# Minibinder mutations against a Nocardioides SRPBCC family protein

The starting design was a 65-residue minibinder with three helices, modelled against an SRPBCC family protein from Nocardioides.

Target sequence: MGFTLEIDVAAPPEAVQDYFADPALRPDWQSSLRRIDRLGGPPRGVGARWYDVTLVGAKPLMEVTVDEPGRAWSEVGEWRGLVARLDMRFEPTVLDGVPGTHVVALVDVDAPGWRMPIGIAIRLFGPLGIRADLKAAARAIERRTNG

Starting design: SDEIERLLQKAKKLVEKSKNPGRIAYIVIEAVIGAYARGENEDEDKREEAIVKVLKKIIEFLESN

The binder's first two helices lay along a largely hydrophobic helical stretch of the target. Binder L8, K12, V15, A25, V28 and I29 surrounded target F125, while Y26 hydrogen-bonded to target D133. Farther along helix 2, I33 and Y36 met target W79 and I118, and E40 formed a salt bridge with target R80. Helix 3 touched target W114 and P117.

All structures and effects described here came from computational predictions of the interface, not from measurement. Each trial mutated the best binder so far, the incumbent, and was compared with it.

## A25->L and Y26->F

This helix 2 pair was computed to be strongly unfavorable. A25 had rested against target F125 and L128, and the mutant could not be placed reliably. Leucine may have crowded that spot, and phenylalanine lacks the hydroxyl to bond with target D133, but the two effects were not separated.

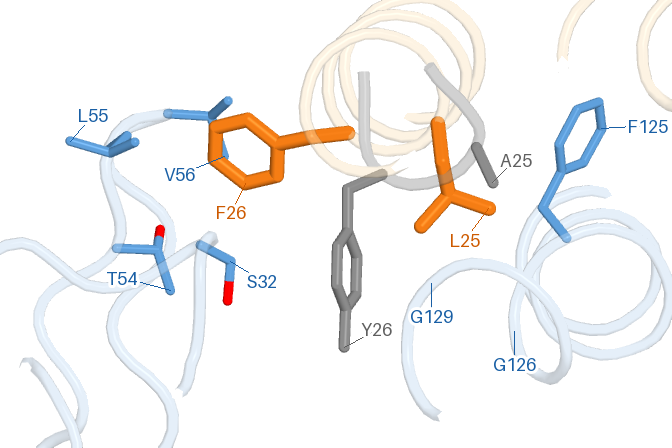
A25->L and Y26->F near target V56, F125 and G129, with old side chains in gray, new ones in orange and target residues in blue. In every panel, a dashed line is a polar contact in that particular model; a bond that most other predictions lack is treated as absent in the text.

## L8->W and V32->M

Together, these mutations were computed to be unfavorable. On helix 1, W8 kept leucine's contacts and added target P117 and L124, but binder I4 and Q9 lost those same partners. M32 retained target A121 and lost I118. The larger side chains may have displaced existing packing.

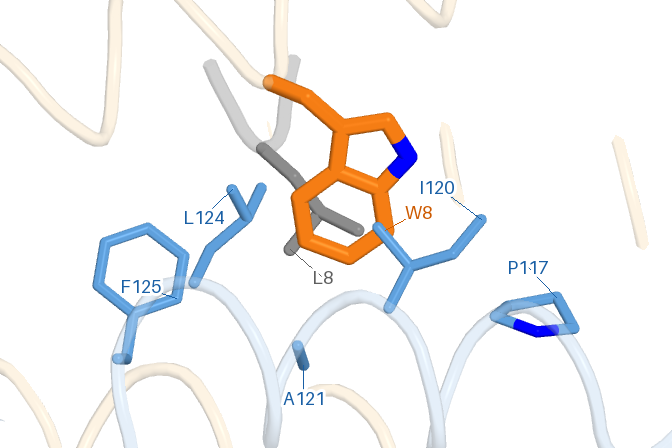
L8->W with target P117, I120, A121, L124 and F125.

## A37->M

A37->M was computed to be strongly favorable and became the incumbent. The alanine, late in helix 2, had only grazed target R80, whereas methionine reached target G57 and W79. Its long, flexible, nonpolar side chain probably filled unused space beside the tryptophan. Binder V32 also gained target P117, while E44 lost target W114.

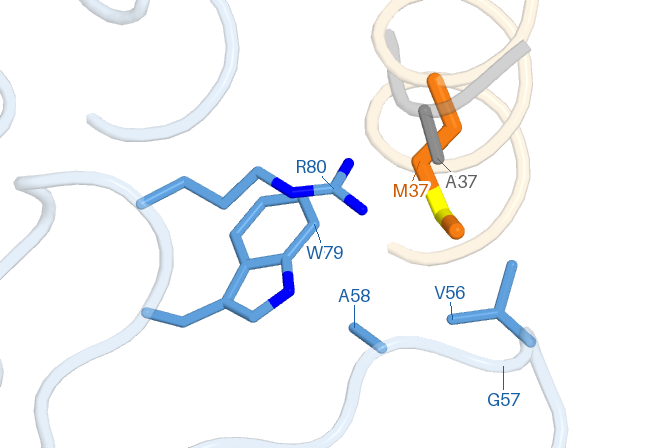
A37->M with target G57, A58, W79 and R80.

## A11->L and G34->E

The computed effect of this pair was unfavorable. Leucine on helix 1 touched target F125, as alanine had in the incumbent. Glutamate on helix 2 gave up glycine's faint contact with target V56, and binder R47 lost target W114. The contacts did not show which mutation was responsible.

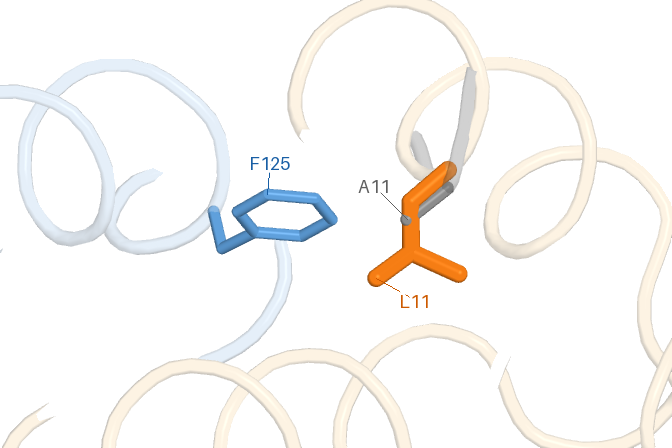
A11->L beside target F125.

## P21->V

P21->V was computed to be neutral and was not kept. At the start of helix 2, valine settled against target L128, which proline had only brushed. Binder A11 lost target F125, so one hydrophobic contact may have offset another.

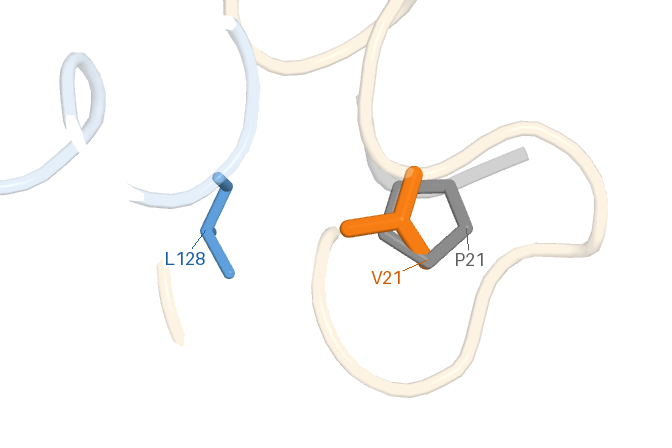
P21->V beside target L128.

## A25->Q and V32->F

This combination was computed to be very unfavorable. A25 had lain against target F125 and L128, and V32 against target P117, I118 and A121; the mutant had no dependable placement. Enlarging both residues may have held helix 2 away from the target.

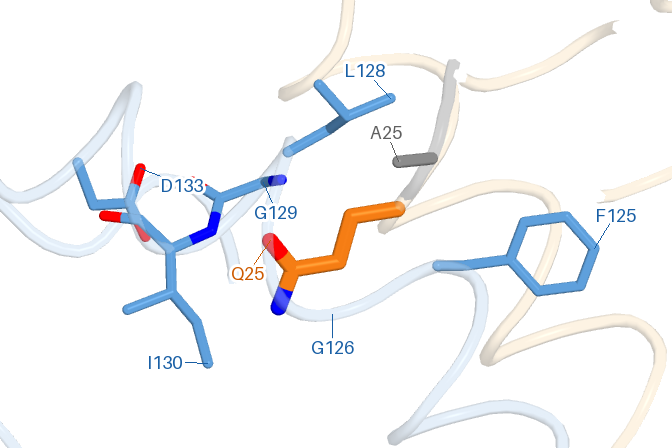
A25->Q with target F125, G126, L128 and G129.

## G34->D

G34->D made essentially no computed difference and was set aside. Glycine had been marginally in touch with target V56, and aspartate found no lasting partner. An acidic residue was thus tolerated here, hinting that A11->L contributed to the earlier loss, although aspartate is not glutamate.

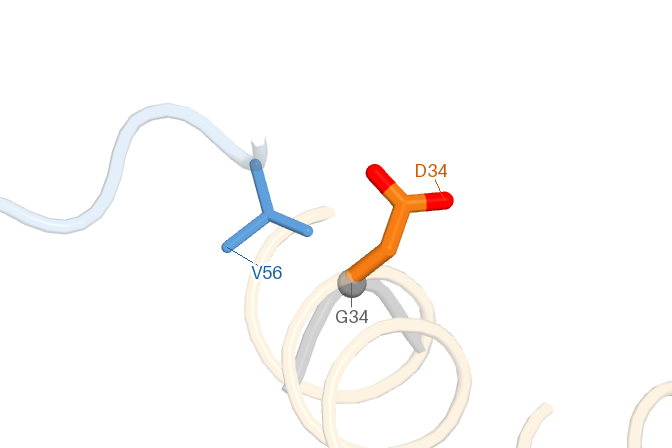
G34->D beside target V56.

## A25->W

On its own, A25->W was computed to be strongly unfavorable. Tryptophan kept target F125 and L128 and added G129, but binder L8 and A11 both lost F125. The bulky ring probably disturbed the close fit around that phenylalanine.

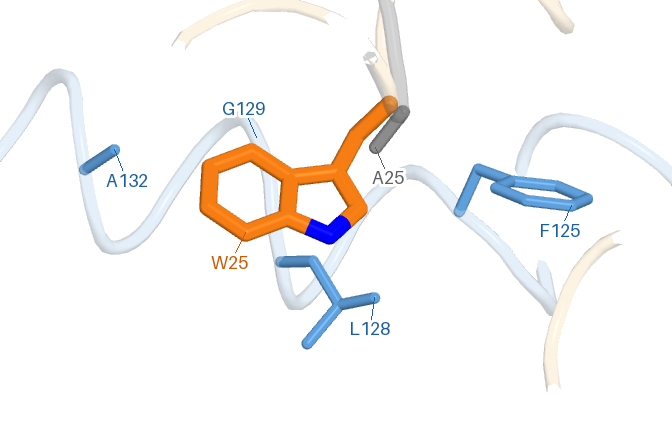
A25->W with target F125, L128, G129 and A132.

## L8->I and V32->A

The computed result was strongly unfavorable, and no trustworthy arrangement of the complex emerged. L8 and V32 had both met target A121, along with its hydrophobic neighbors. Isoleucine branches closer to the backbone than leucine, and alanine is smaller than valine, so either could have spoiled that fit.

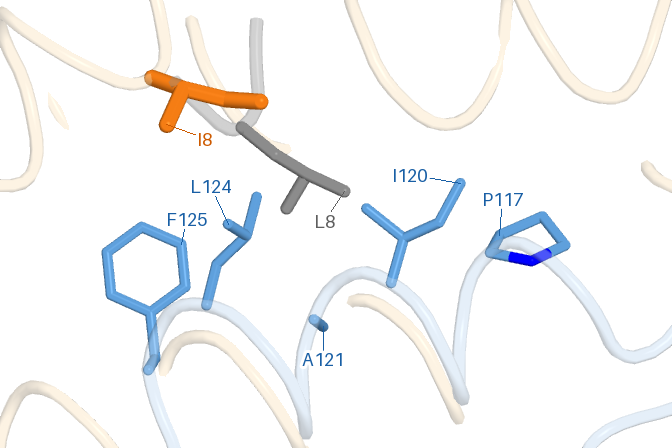
L8->I with target I120, A121 and F125.

## I4->E and A25->M

These mutations were also computed to be highly unfavorable, leaving the binder's position uncertain. Glutamate put a charge where I4, early in helix 1, had covered target P117. Methionine added bulk beside target F125 and L128, plausibly repeating the problem with tryptophan, though its share was not isolated.

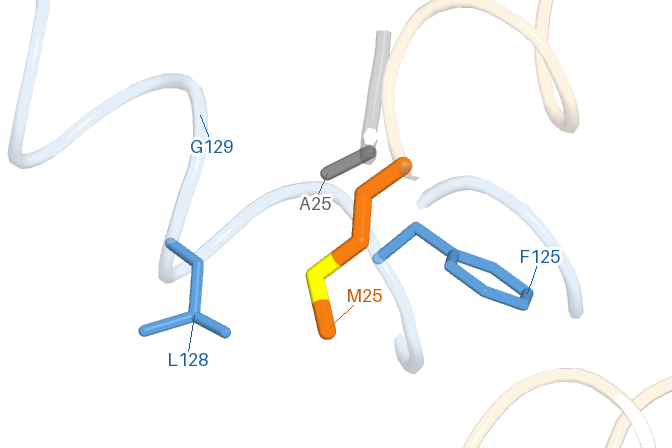
A25->M with target F125, L128 and G129.

## E30->L

E30->L was computed to leave the design about level, and the incumbent stayed. Leucine, midway along helix 2, kept glutamate's contact with target V56 and added target S32 and L55. A nonpolar side chain would seem suited to L55 and V56, and the contacts did not explain the lack of benefit.

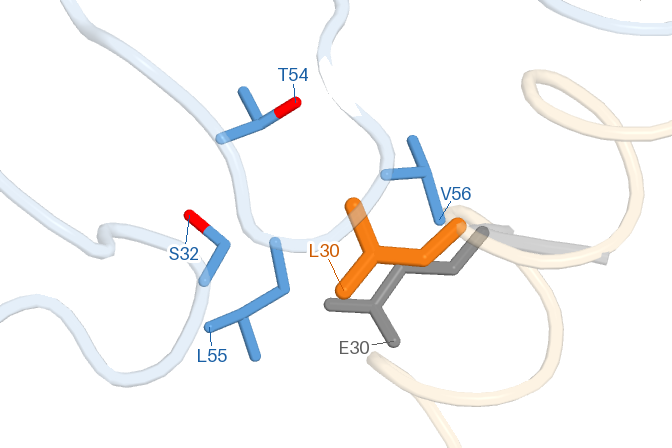
E30->L with target S32, L55 and V56.

## A25->I and Y26->N

A large unfavorable effect was computed for this pair. I25 added target G129, but binder I29 lost target A121 and I122, and A11 lost target F125, again suggesting crowding. N26 hydrogen-bonded to target S31, giving up tyrosine's bond to target D133 and its packing against S32 and G129. Either mutation could have contributed.

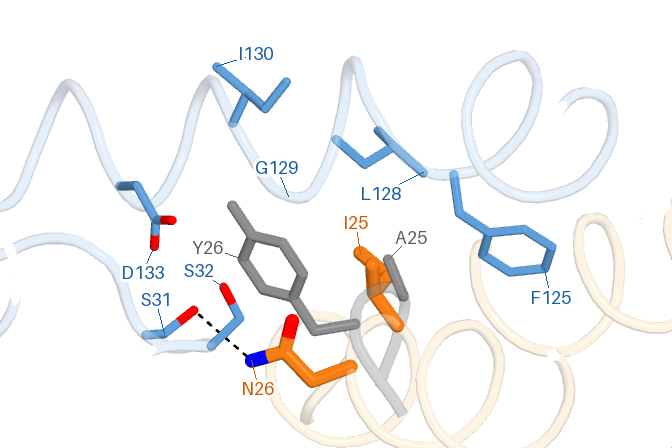
A25->I and Y26->N with target S31, S32, F125, G129 and D133.

## A25->E

A25->E was computed to be unfavorable, though less so than tryptophan. Glutamate still touched target F125 and L128, but binder A11 lost F125, and binder E5 lost a salt bridge with target R123. As with the other replacements here, extra size was a likely cause, perhaps compounded by charge against a nonpolar surface.

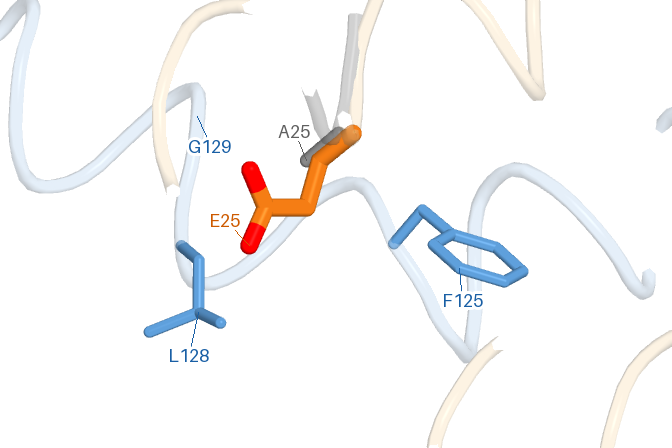
A25->E with target F125, L128 and G129.

## I33->V and E40->R

This helix 2 pair was computed to be unfavorable. The shorter V33 kept target W79 and I118 but no longer reached V56. R40 replaced the salt bridge to target R80 with two positive charges close together. Repulsion and thinner packing were both plausible causes.

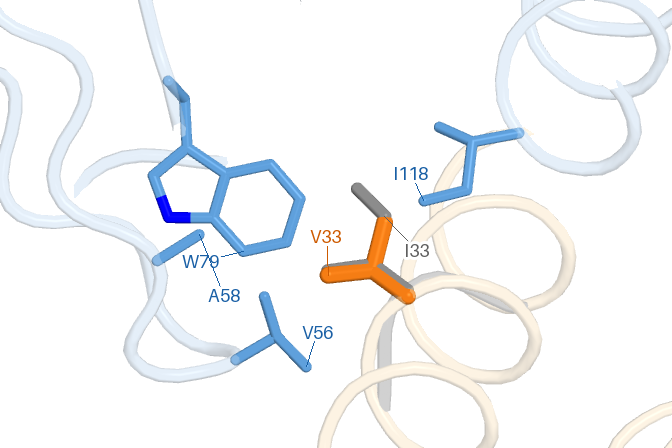
I33->V with target V56, W79 and I118.

## Q9->I

No appreciable change was computed for Q9->I, which was dropped. Glutamine on helix 1 had leaned on target L124, while the shorter isoleucine scarcely reached it. The salt bridge between binder E5 and target R123 also disappeared, suggesting that neither contact was critical.

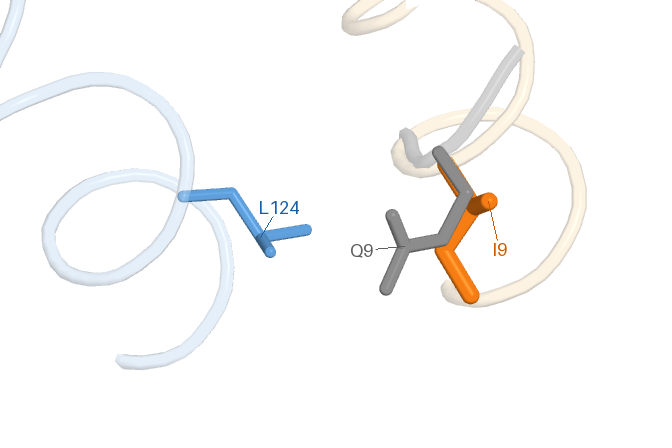
Q9->I beside target L124.

## G22->A and Y36->N

This pair was computed to be favorable and joined M37 in the new incumbent. A22, like glycine, only skimmed target L128, G129 and A132, though alanine may have steadied helix 2. N36 lost tyrosine's contact with target W79 but kept W114, I118 and a hydrogen bond to R115, and its compact amide added a bond to the backbone of W114.

Binder E40 gained a salt bridge with target R115, while I33 lost target W79 and E5 lost target R123. The new polar contacts offered a plausible explanation, but neither mutation was tested alone.

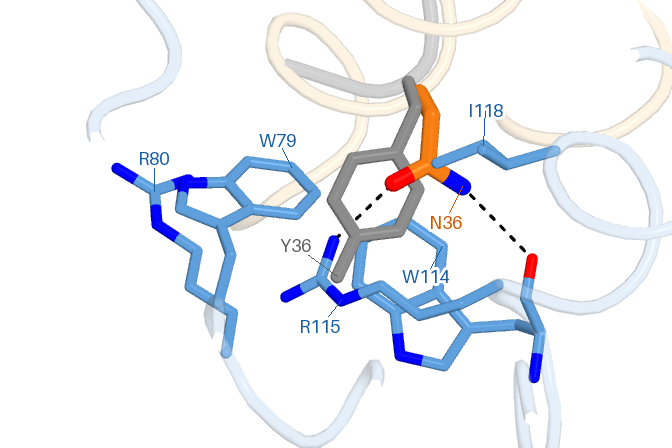
Y36->N with target W79, W114, R115 and I118.

## K12->R

K12->R was computed to be roughly neutral, so lysine remained. Arginine preserved the helix 1 contacts with target L124 and F125 and added a hydrogen bond to the backbone of L124. That bond may have offered little over hydrogen bonding with water.

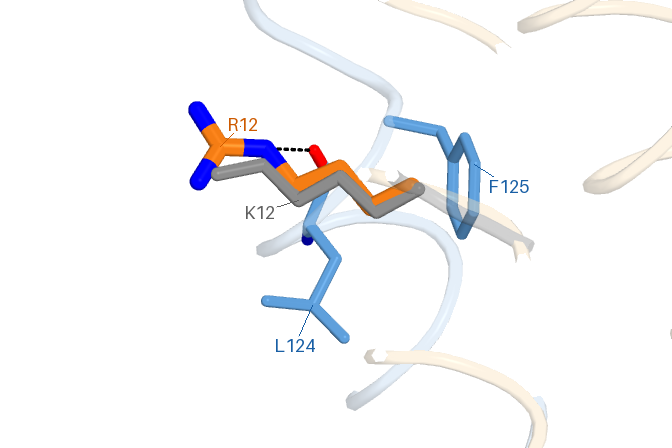
K12->R with target L124 and F125.

## The resulting design

The best design carried G22->A, Y36->N and A37->M. It was computed to be far more favorable than the start, with a confidently predicted interface.

Final sequence: SDEIERLLQKAKKLVEKSKNPARIAYIVIEAVIGANMRGENEDEDKREEAIVKVLKKIIEFLESN

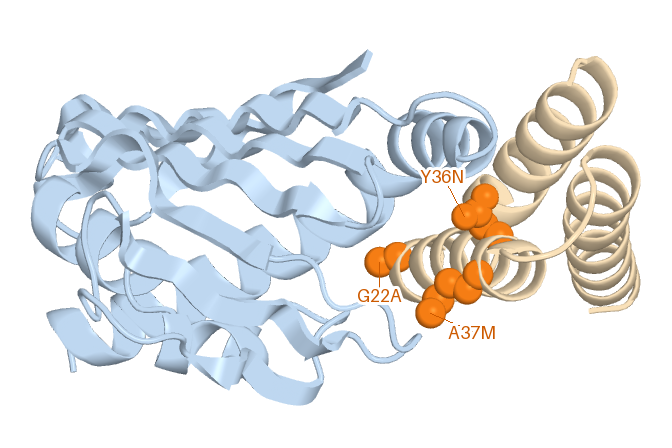
The whole final complex, with the target in pale blue, the binder in pale orange and side chains that differ from the start as orange spheres.

## What the predictions favored

The predictions favored a close hydrophobic fit along the target from P117 to L128, carried by binder I4, L8, V15, A25, V28, I29, V32 and I33. Position 25 did best as alanine: every larger replacement fared worse, including both tested alone. Leucine at 8, valine at 32 and isoleucine at 4 and 33 also appeared worth keeping, although they were changed only in pairs.

The clearest gain came from methionine at binder position 37, reaching target W79. Around the hydrophobic center, the favored design had Y26 bonding to target D133, N36 bonding to target W114 and R115 (introduced together with A22), and an acidic E40 between target R80 and R115.

The predictions argued against bulk at binder position 25 and, less directly, against losing tyrosine at 26 or placing a positive charge at 40. Extra contacts from binder positions 12, 21 and 30 brought no computed benefit.